Side-chain changes in an antibody Fv modelled against an Rrf2 family regulator

A loop lysine, set near a run of acidic helix residues, distinguished the site on the target, an Rrf2 family transcriptional regulator from Actinomycetota. All structures and effects on binding here were computed from a model's assessment of the interface, not measured.

Target sequence: MRLTQKSKYAVRALMELALDECGSPLGVTELARRQRIPERFLEQIFGDLRRAKILHSHRGARGGFCFAVSPEEVTILDVVEVLDGEIRPARCSAGGQCYIADAPLCVTSKIWDEAREALEGVFGRYTIAQVAAAERASRADHAARAGSDTPETPETQSPFASSLR

Starting Fv: VH: QVQLVQSGAEVKKPGASVKVSCKGSGYVFSELYIHWVRQAPGQRLEWIGEIDPEDGETKYNQKFKGRVTLTVDISASTAYMELSSLRSEDTAVYYCARITPTHRFGLTIWGQGTLVTVSS VL: DVVMTQSPLSLPVTPGEPASISCRSSQSLVDSSGKNQLNWYLQKPGQSPQLLIYGASLRLSGVPDRFSGSGSGTDFTLKISRVEAEDVGVYYCMQALQLPLTFGQGTKVEIK

In silico complex, binder last:
């Protein structure tokens, strides 16, 4: 199963919005520029996230978006489900109709349900706040190394290794 | 920091009314439902009702319908629960709770609780 | 109303030992999307309830991984792999399928 480009762009844009420490609404044009996302596509994404109560829009001449709740309350799973719907490894998963009408011929549905639960578990473990914190740390590390003549960067752990413990 | 802060404890006589406040901060108050739940001493949690702060629309547990009124003041980021015709069995801790985004019944943020004691 | 039944109602444990709490609903908690609408809460002494698990098995961010939820339909289980002193309190299951929201009786976990 592949995440759609919609979910991938959404996570990047939400991460960038969470990095804005002043908490001011940010416009779609600036977020799209920073993350190299097609602006009209990001408008659709943020429209969906506003309807899902993840984002709040501000009216007026300087319209924009802010989080309706703390980024600590928004998981990757929330974003994926809003934008791509239920995770379905197969048609029989999550109560979907099996192509064979009778349940005995759909014995593999347990495997697909286990896969769905595993994916939901992973995506539900990470918040937008965690993604933003990892990105902030990565940018700080890169800035520190940009003034160095060190030829090679050592291999580092996953940016989320501490959050898995 | 996301918080729900409730008004202080109250002592009431049977037949009176009580109004408990619940002030939200750290999020956009108008976007997320507020639920009210109570817990009598030694008893399980009991759902009272919910309110959508955006339009004031409410749903009540039928057990309390006719005696409970939920309201909001958006400008004050505050929800209110008023319970009328109080009885001794209404003695309980009353909680407000806010949902998560995307999960209407995922109550993640709770107020500290307000003890209402009904005694003659 | 959906009736929620927990067992046991009292669960004394030794620190470091596992704990298992059962919750049964009077009807299936599977919604139209195939998700199990069952939440687990912990109420520590003198505190407000806190959500631990939603959707029967999904841990809220910040909840230790020693907590796990499982089950489907009408039968659900919360497990604590190694109970710590901070885990004492009353655990409630709650059905999140329909209004009114309804809770189990609670399971009091305490250190013996």
């Amino acid at each position: 199963m592949r995440l759609t480009q919609k979910s991938k762009y959404a996570v990047r844009a939400l991460m960038e919005l969470a990095l804005d420490e002043c908490g001011s609404p940010l416009g779609v044009t600036e977020l799209a520029r920073r993350q190299r996302i097609p602006e009209r596509f990001l408008e659709q994404i943020f429209g969906d996230l506003r309807r899902a109560k993840i984002l709040h829009s501000h009216r007026g001449a300087r319209g924009g978006f802010c989080f309706a709740v703390s980024p600590e309350e928004v998981t990757i799973l929330d974003v994926v489900e809003v934008l791509d719907g239920e995770i379905r490894p197969a048609r029989c998963s999550a109560g979907g109709q099996c192509y064979i009408a009778d349940a005995p011929l759909c014995v593999t549905s347990k495997i697909w349900d286990e896969a769905r639960e595993a994916l939901e578990g992973v995506f539900g473990r990470y918040t937008i706040a965690q993604v933003a914190a990892a990105e902030r740390a990565s940018r700080a590390d890169h800035a520190a190394r940009a003034g160095s003549d060190t030829p090679e960067t050592p291999e580092t752990q996953s940016p989320f290794a501490s959050s898995l413990r | 920091q996301v918080q729900l802060v409730q008004s202080g404890a109250e002592v009431k006589k049977p037949g009176a009314s009580v109004k408990v406040s619940c002030k939200g901060s750290g999020y956009v108050f108008s976007e997320l439902y507020i639920h009210w739940v109570r817990q009598a001493p030694g008893q399980r949690l009991e759902w009272i009702g919910e309110i959508d702060p955006e339009d004031g629309e409410t749903k009540y547990n039928q057990k309390f319908k006719g005696r409970v009124t939920l309201t909001v003041d958006i400008s004050a980021s505050t929800a209110y629960m008023e319970l009328s015709s109080l009885r001794s069995e209404d003695t309980a801790v009353y909680y407000c709770a806010r949902i998560t985004p995307t999960h209407r019944f995922g109550l993640t943020i709770w107020g500290q609780g307000t003890l209402v004691t009904v005694s003659s | 109303d959906v009736v929620m039944t927990q067992s046991p109602l009292s669960l004394p444990v030794t620190p470091g030992e596992p704990a298992s709490i059962s919750c049964r609903s009077s009807q299936s908690l599977v919604d139209s999307s195939g998700k199990n609408q069952l939440n687990w809460y912990l109420q520590k002494p003198g505190q407000s309830p806190q959500l631990l698990i939603y959707g029967a098995s999904l841990r809220l961010s910040g909840v230790p991984d020693r907590f796990s939820g499982s089950g489907s339909g009408t039968d659900f289980t919360l497990k604590i792999s190694r109970v710590e002193a901070e885990d004492v309190g009353v655990y409630y299951c709650m059905q999140a399928l329909q209004l009114p929201l309804t809770f189990g009786q609670g399971t009091k976990v305490e250190i013996k």

Numbering is sequential along each chain. Binder residues are marked VH or VL, and unmarked residues are the target's.

At the start, the lysine, K53, formed salt bridges with VH E31 and VH E54, while CDR-H1 lay against H56, A68 and V69. Among the target's acids, E73 paired with VH R98 and E81 with VL K35. Each round was compared with the baseline, the best design up to then.

Round 1 made VH H103R in CDR-H3, which ranked higher and became the baseline. The histidine had only grazed D78 and E81, whereas the arginine packed against E81, although VH T102 lost its contact with I54. A longer, positively charged side chain probably suited this acidic helix.

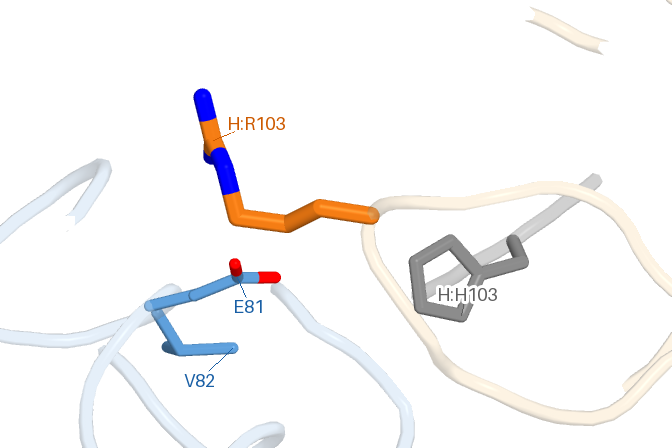
VH H103R near E81 and V82, with the old side chain gray, the new one orange and target residues blue. The close-ups each come from a single predicted structure, whose polar contacts are dashed; some don't hold up in repeat predictions, and the text doesn't count them.

In round 2, VH T108R in CDR-H3 left the ranking essentially unchanged and was not kept. Like the threonine, the arginine merely brushed E73, so its charge gained no salt bridge. Elsewhere, VH E31 stopped packing against H56.

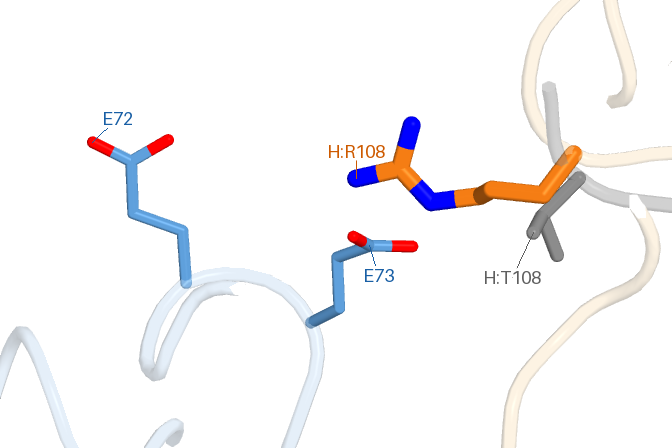
VH T108R beside E72 and E73.

Round 3 tried VH R98H, which was strongly disfavored by the calculation. The arginine, at the base of CDR-H3, had formed a salt bridge with E73; with histidine, the Fv could not be placed reliably. Shorter and mostly uncharged, histidine presumably could not sustain that pairing.

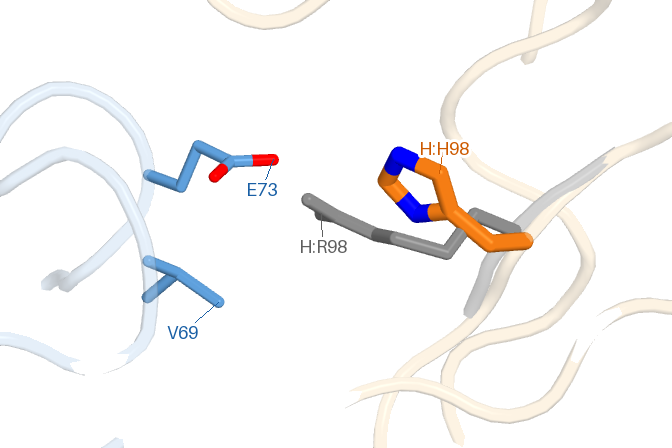
VH R98H with V69 and E73.

VH S30D, in CDR-H1, ranked lower in round 4. The serine had lightly touched H56, and the aspartate made no consistent target contact. So small a loss did not clearly explain the result.

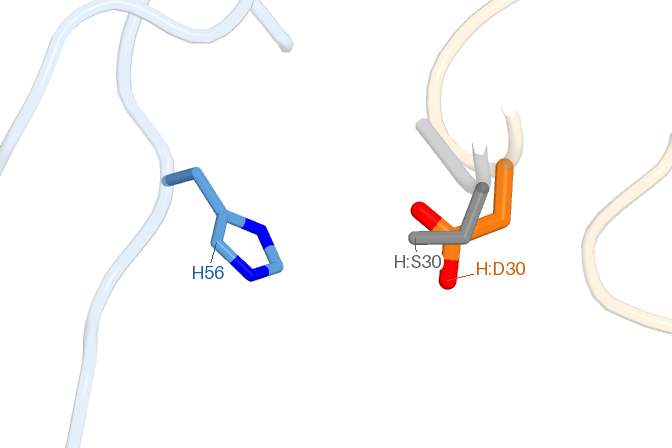
VH S30D near H56.

Round 5 combined VH E31D in CDR-H1 with VH T100V in CDR-H3, and the pair ranked far lower. The glutamate had packed against K53, H56 and A68, with a salt bridge to K53 and a hydrogen bond to H56, while the threonine had no stable contact. The variant gave no dependable binding geometry, and this round alone could not apportion the blame.

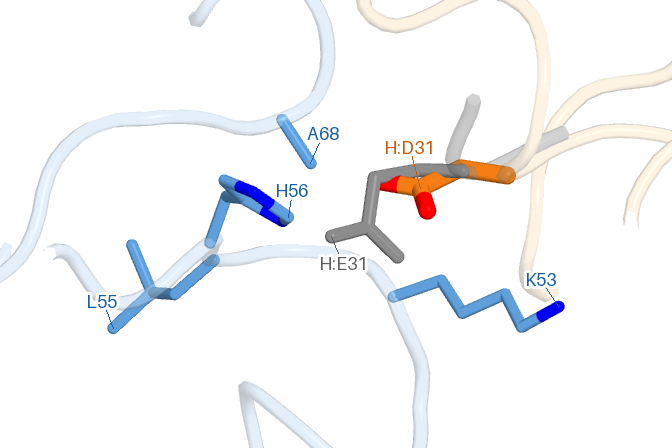
VH E31D among K53, L55, H56 and A68.

In round 6, VH E54A in CDR-H2 was roughly neutral, and the baseline stood. Alanine gave up the salt bridge to K53 and made no lasting contact itself, while VH T102 regained its packing against I54. That salt bridge therefore appeared dispensable, or its loss was offset.

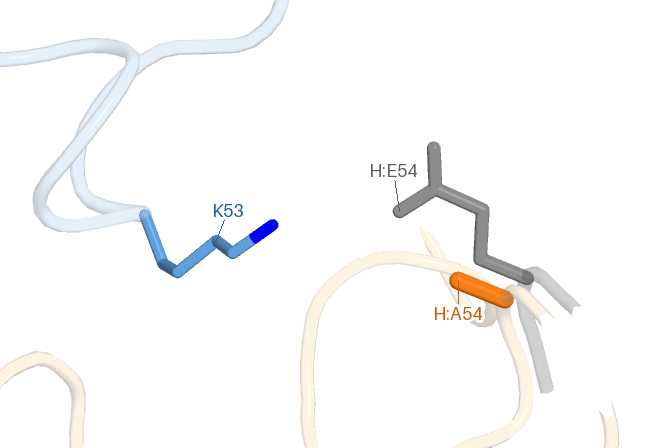
VH E54A with K53.

Round 7 introduced VH E31Y, which was expected to help and was carried forward. The tyrosine packed against K53 and A68, without the glutamate's salt bridge to K53 or its contacts with H56. VH Y27 also recovered the packing on V69 seen at the start. An aromatic ring lying along the lysine's aliphatic stem may have been worth more here than a charge pair.

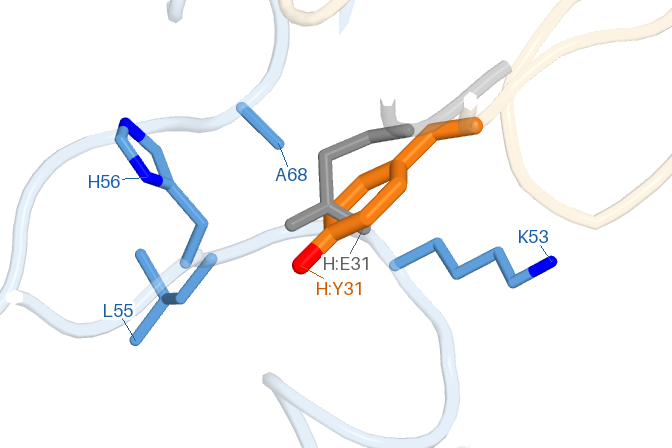
VH E31Y among K53, L55, H56 and A68.

VH V28Y in CDR-H1, the change in round 8, ranked level with the baseline and was set aside. The tyrosine retained the valine's packing against H56 and A68 and its main-chain hydrogen bond with A68, and it also reached C66 and hydrogen-bonded to H58. Elsewhere, VH P101 met I54 and VH R103 formed a salt bridge with E81. Why these additions brought no predicted benefit was unclear.

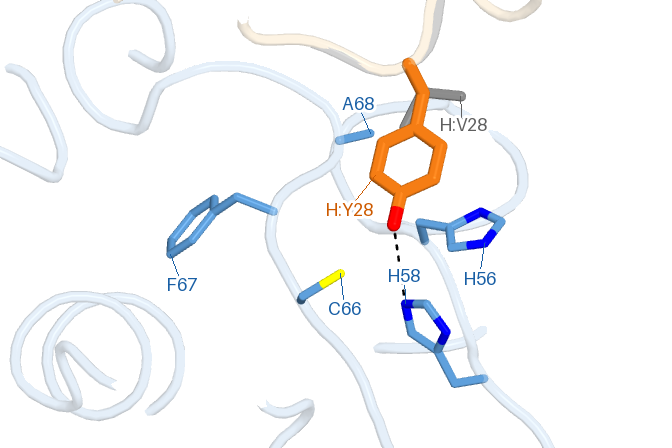
VH V28Y with H56, H58, C66, F67 and A68.

Round 9 paired VL L58K with VL S61W in CDR-L2; the ranking hardly moved, and neither was kept. The lysine preserved the leucine's packing against E120 and added a salt bridge to it, but came near the positive R116. Where the serine had skimmed R125, T127 and Q130, the tryptophan rested on E72 and T127 and hydrogen-bonded to the E72 backbone. Charge repulsion may have cancelled these gains.

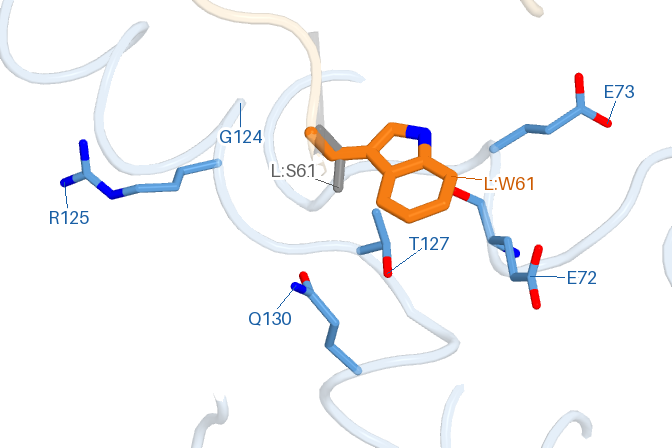
VL S61W near E72, R125, T127 and Q130.

In round 10, VH Y31D was expected to hurt severely. The tyrosine had lain against K53 and A68, and with aspartate the model found no trustworthy arrangement of the complex. Aspartate here was thus enough to produce a drop like that of round 5. Since glutamate had been tolerated, short reach was a likelier cause than negative charge alone.

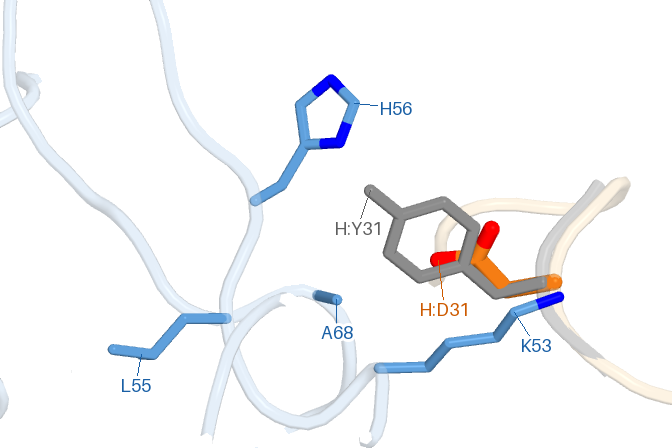
VH Y31D among K53, L55, H56 and A68.

Round 11 joined VH R103L to VL S33Y in CDR-L1, a combination the calculation disfavored. In this baseline the arginine formed a salt bridge with D78, whereas leucine only packed against E81. The tyrosine leaned on E86 without the serine's hydrogen bond to it. Both changes removed a polar interaction with a target acid, and either could have been responsible.

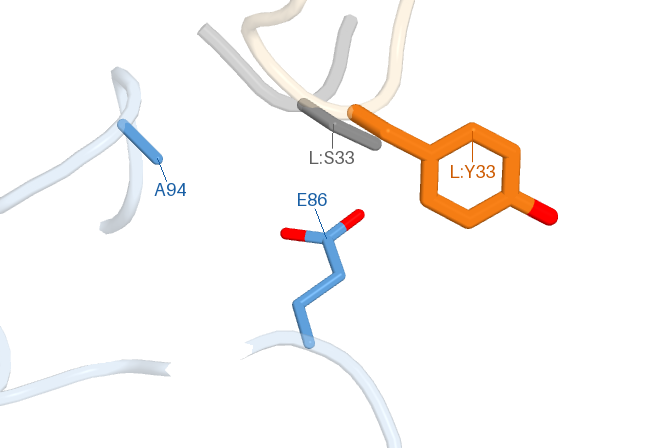
VL S33Y beside E86 and A94.

VL S33T made no appreciable difference in round 12 and was not adopted. Threonine kept the hydrogen bond to E86 and added some packing against it, suggesting that either small hydroxyl side chain could serve.

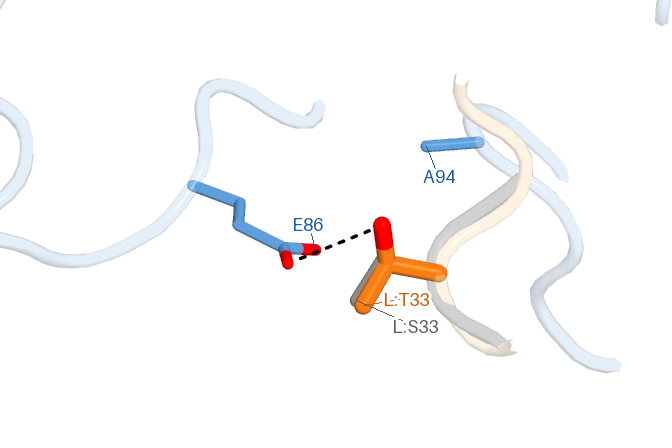
VL S33T beside E86 and A94.

Round 13 tested VL R59Q in CDR-L2, which ranked about the same, so arginine stayed. The arginine had sat close to the similarly charged R125, while glutamine packed against that residue and hydrogen-bonded to it. The apparent repulsion had perhaps cost little, as can happen when charges are exposed to water.

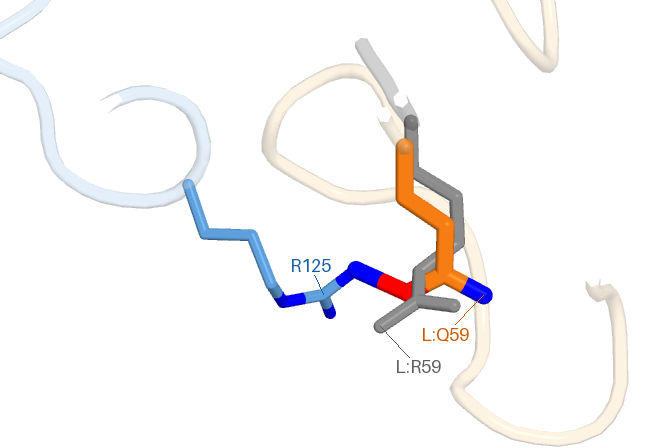
VL R59Q with R125.

With VH Y27E in CDR-H1, the design of round 14 ranked far below the baseline. The tyrosine had covered V69, and the glutamate variant could not be docked with confidence. A carboxylate was probably a poor substitute for a ring against this hydrophobic loop residue.

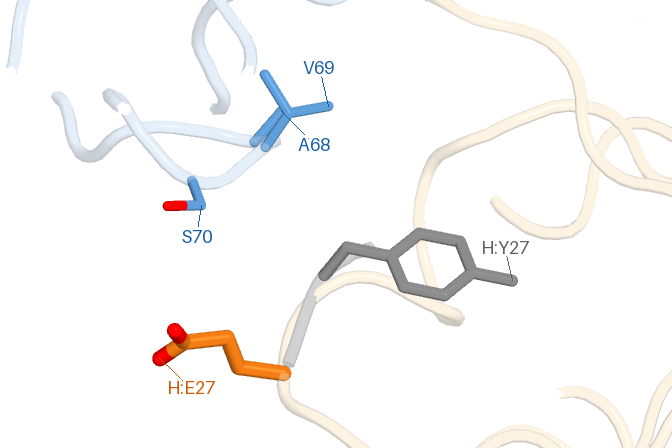
VH Y27E near A68, V69 and S70.

Round 15 combined VH G106K and VH T108R in CDR-H3; the pair was favored by the calculation and retained. Neither glycine nor lysine at VH position 106 held a steady target contact, but the arginine packed against E73, which the threonine had scarcely reached. VH P101 gained packing against K53 and I54, VH R103 moved its salt bridge from D78 to E81, and VH T102 lost its hydrogen bond to D78. The loop may have settled differently, or its added positive charge may have suited the acidic surface. VH T108R had been neutral on an earlier baseline and VH G106K was never tried alone, so neither could be credited separately.

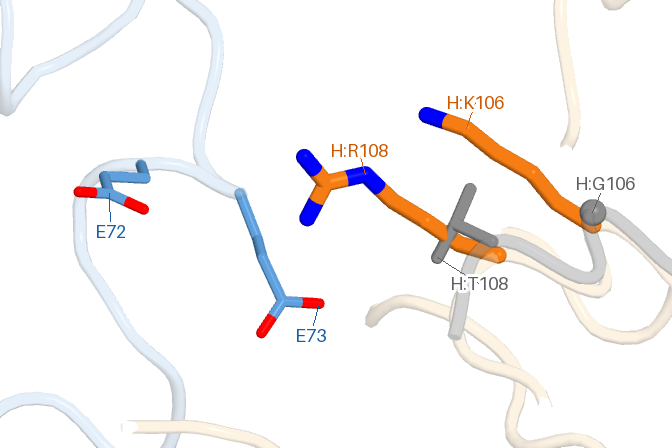
VH G106K and VH T108R, with E72 and E73.

The best design overall carried VH E31Y, VH H103R, VH G106K and VH T108R. It ranked far higher than the starting Fv, and its interface was predicted with confidence.

Final Fv: VH: QVQLVQSGAEVKKPGASVKVSCKGSGYVFSYLYIHWVRQAPGQRLEWIGEIDPEDGETKYNQKFKGRVTLTVDISASTAYMELSSLRSEDTAVYYCARITPTRRFKLRIWGQGTLVTVSS VL: DVVMTQSPLSLPVTPGEPASISCRSSQSLVDSSGKNQLNWYLQKPGQSPQLLIYGASLRLSGVPDRFSGSGSGTDFTLKISRVEAEDVGVYYCMQALQLPLTFGQGTKVEIK

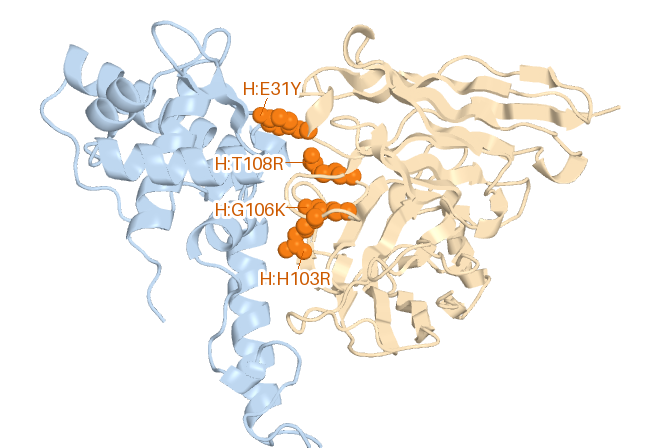
The whole final complex, with the target pale blue, the binder pale orange and side chains that differ from the start as orange spheres.

Taken together, the predictions favored a binder that packed CDR-H1 against K53, H56, A68 and V69 and presented positive charge from CDR-H3 to the acidic helices. The packing side called for tyrosine at VH position 27, over V69, and at VH position 31, against K53 and A68; in the final model the latter also hydrogen-bonded to H56. VH position 28 held its main-chain bond to A68 with either valine or tyrosine. The charged side called for VH R98 opposite E73 and VH R103 near D78 and E81, supported by VH K106 and VH R108 together. VL K35, never varied, ended up paired with E81 and E120, and serine or threonine at VL position 33 served E86.

The predictions argued against acidic replacements in CDR-H1, namely glutamate at VH position 27 and aspartate at VH position 30 or 31, against histidine at VH position 98, and against combining VH R103L with VL S33Y. Extra contacts from VH position 28 or CDR-L2 brought no expected gain in binding.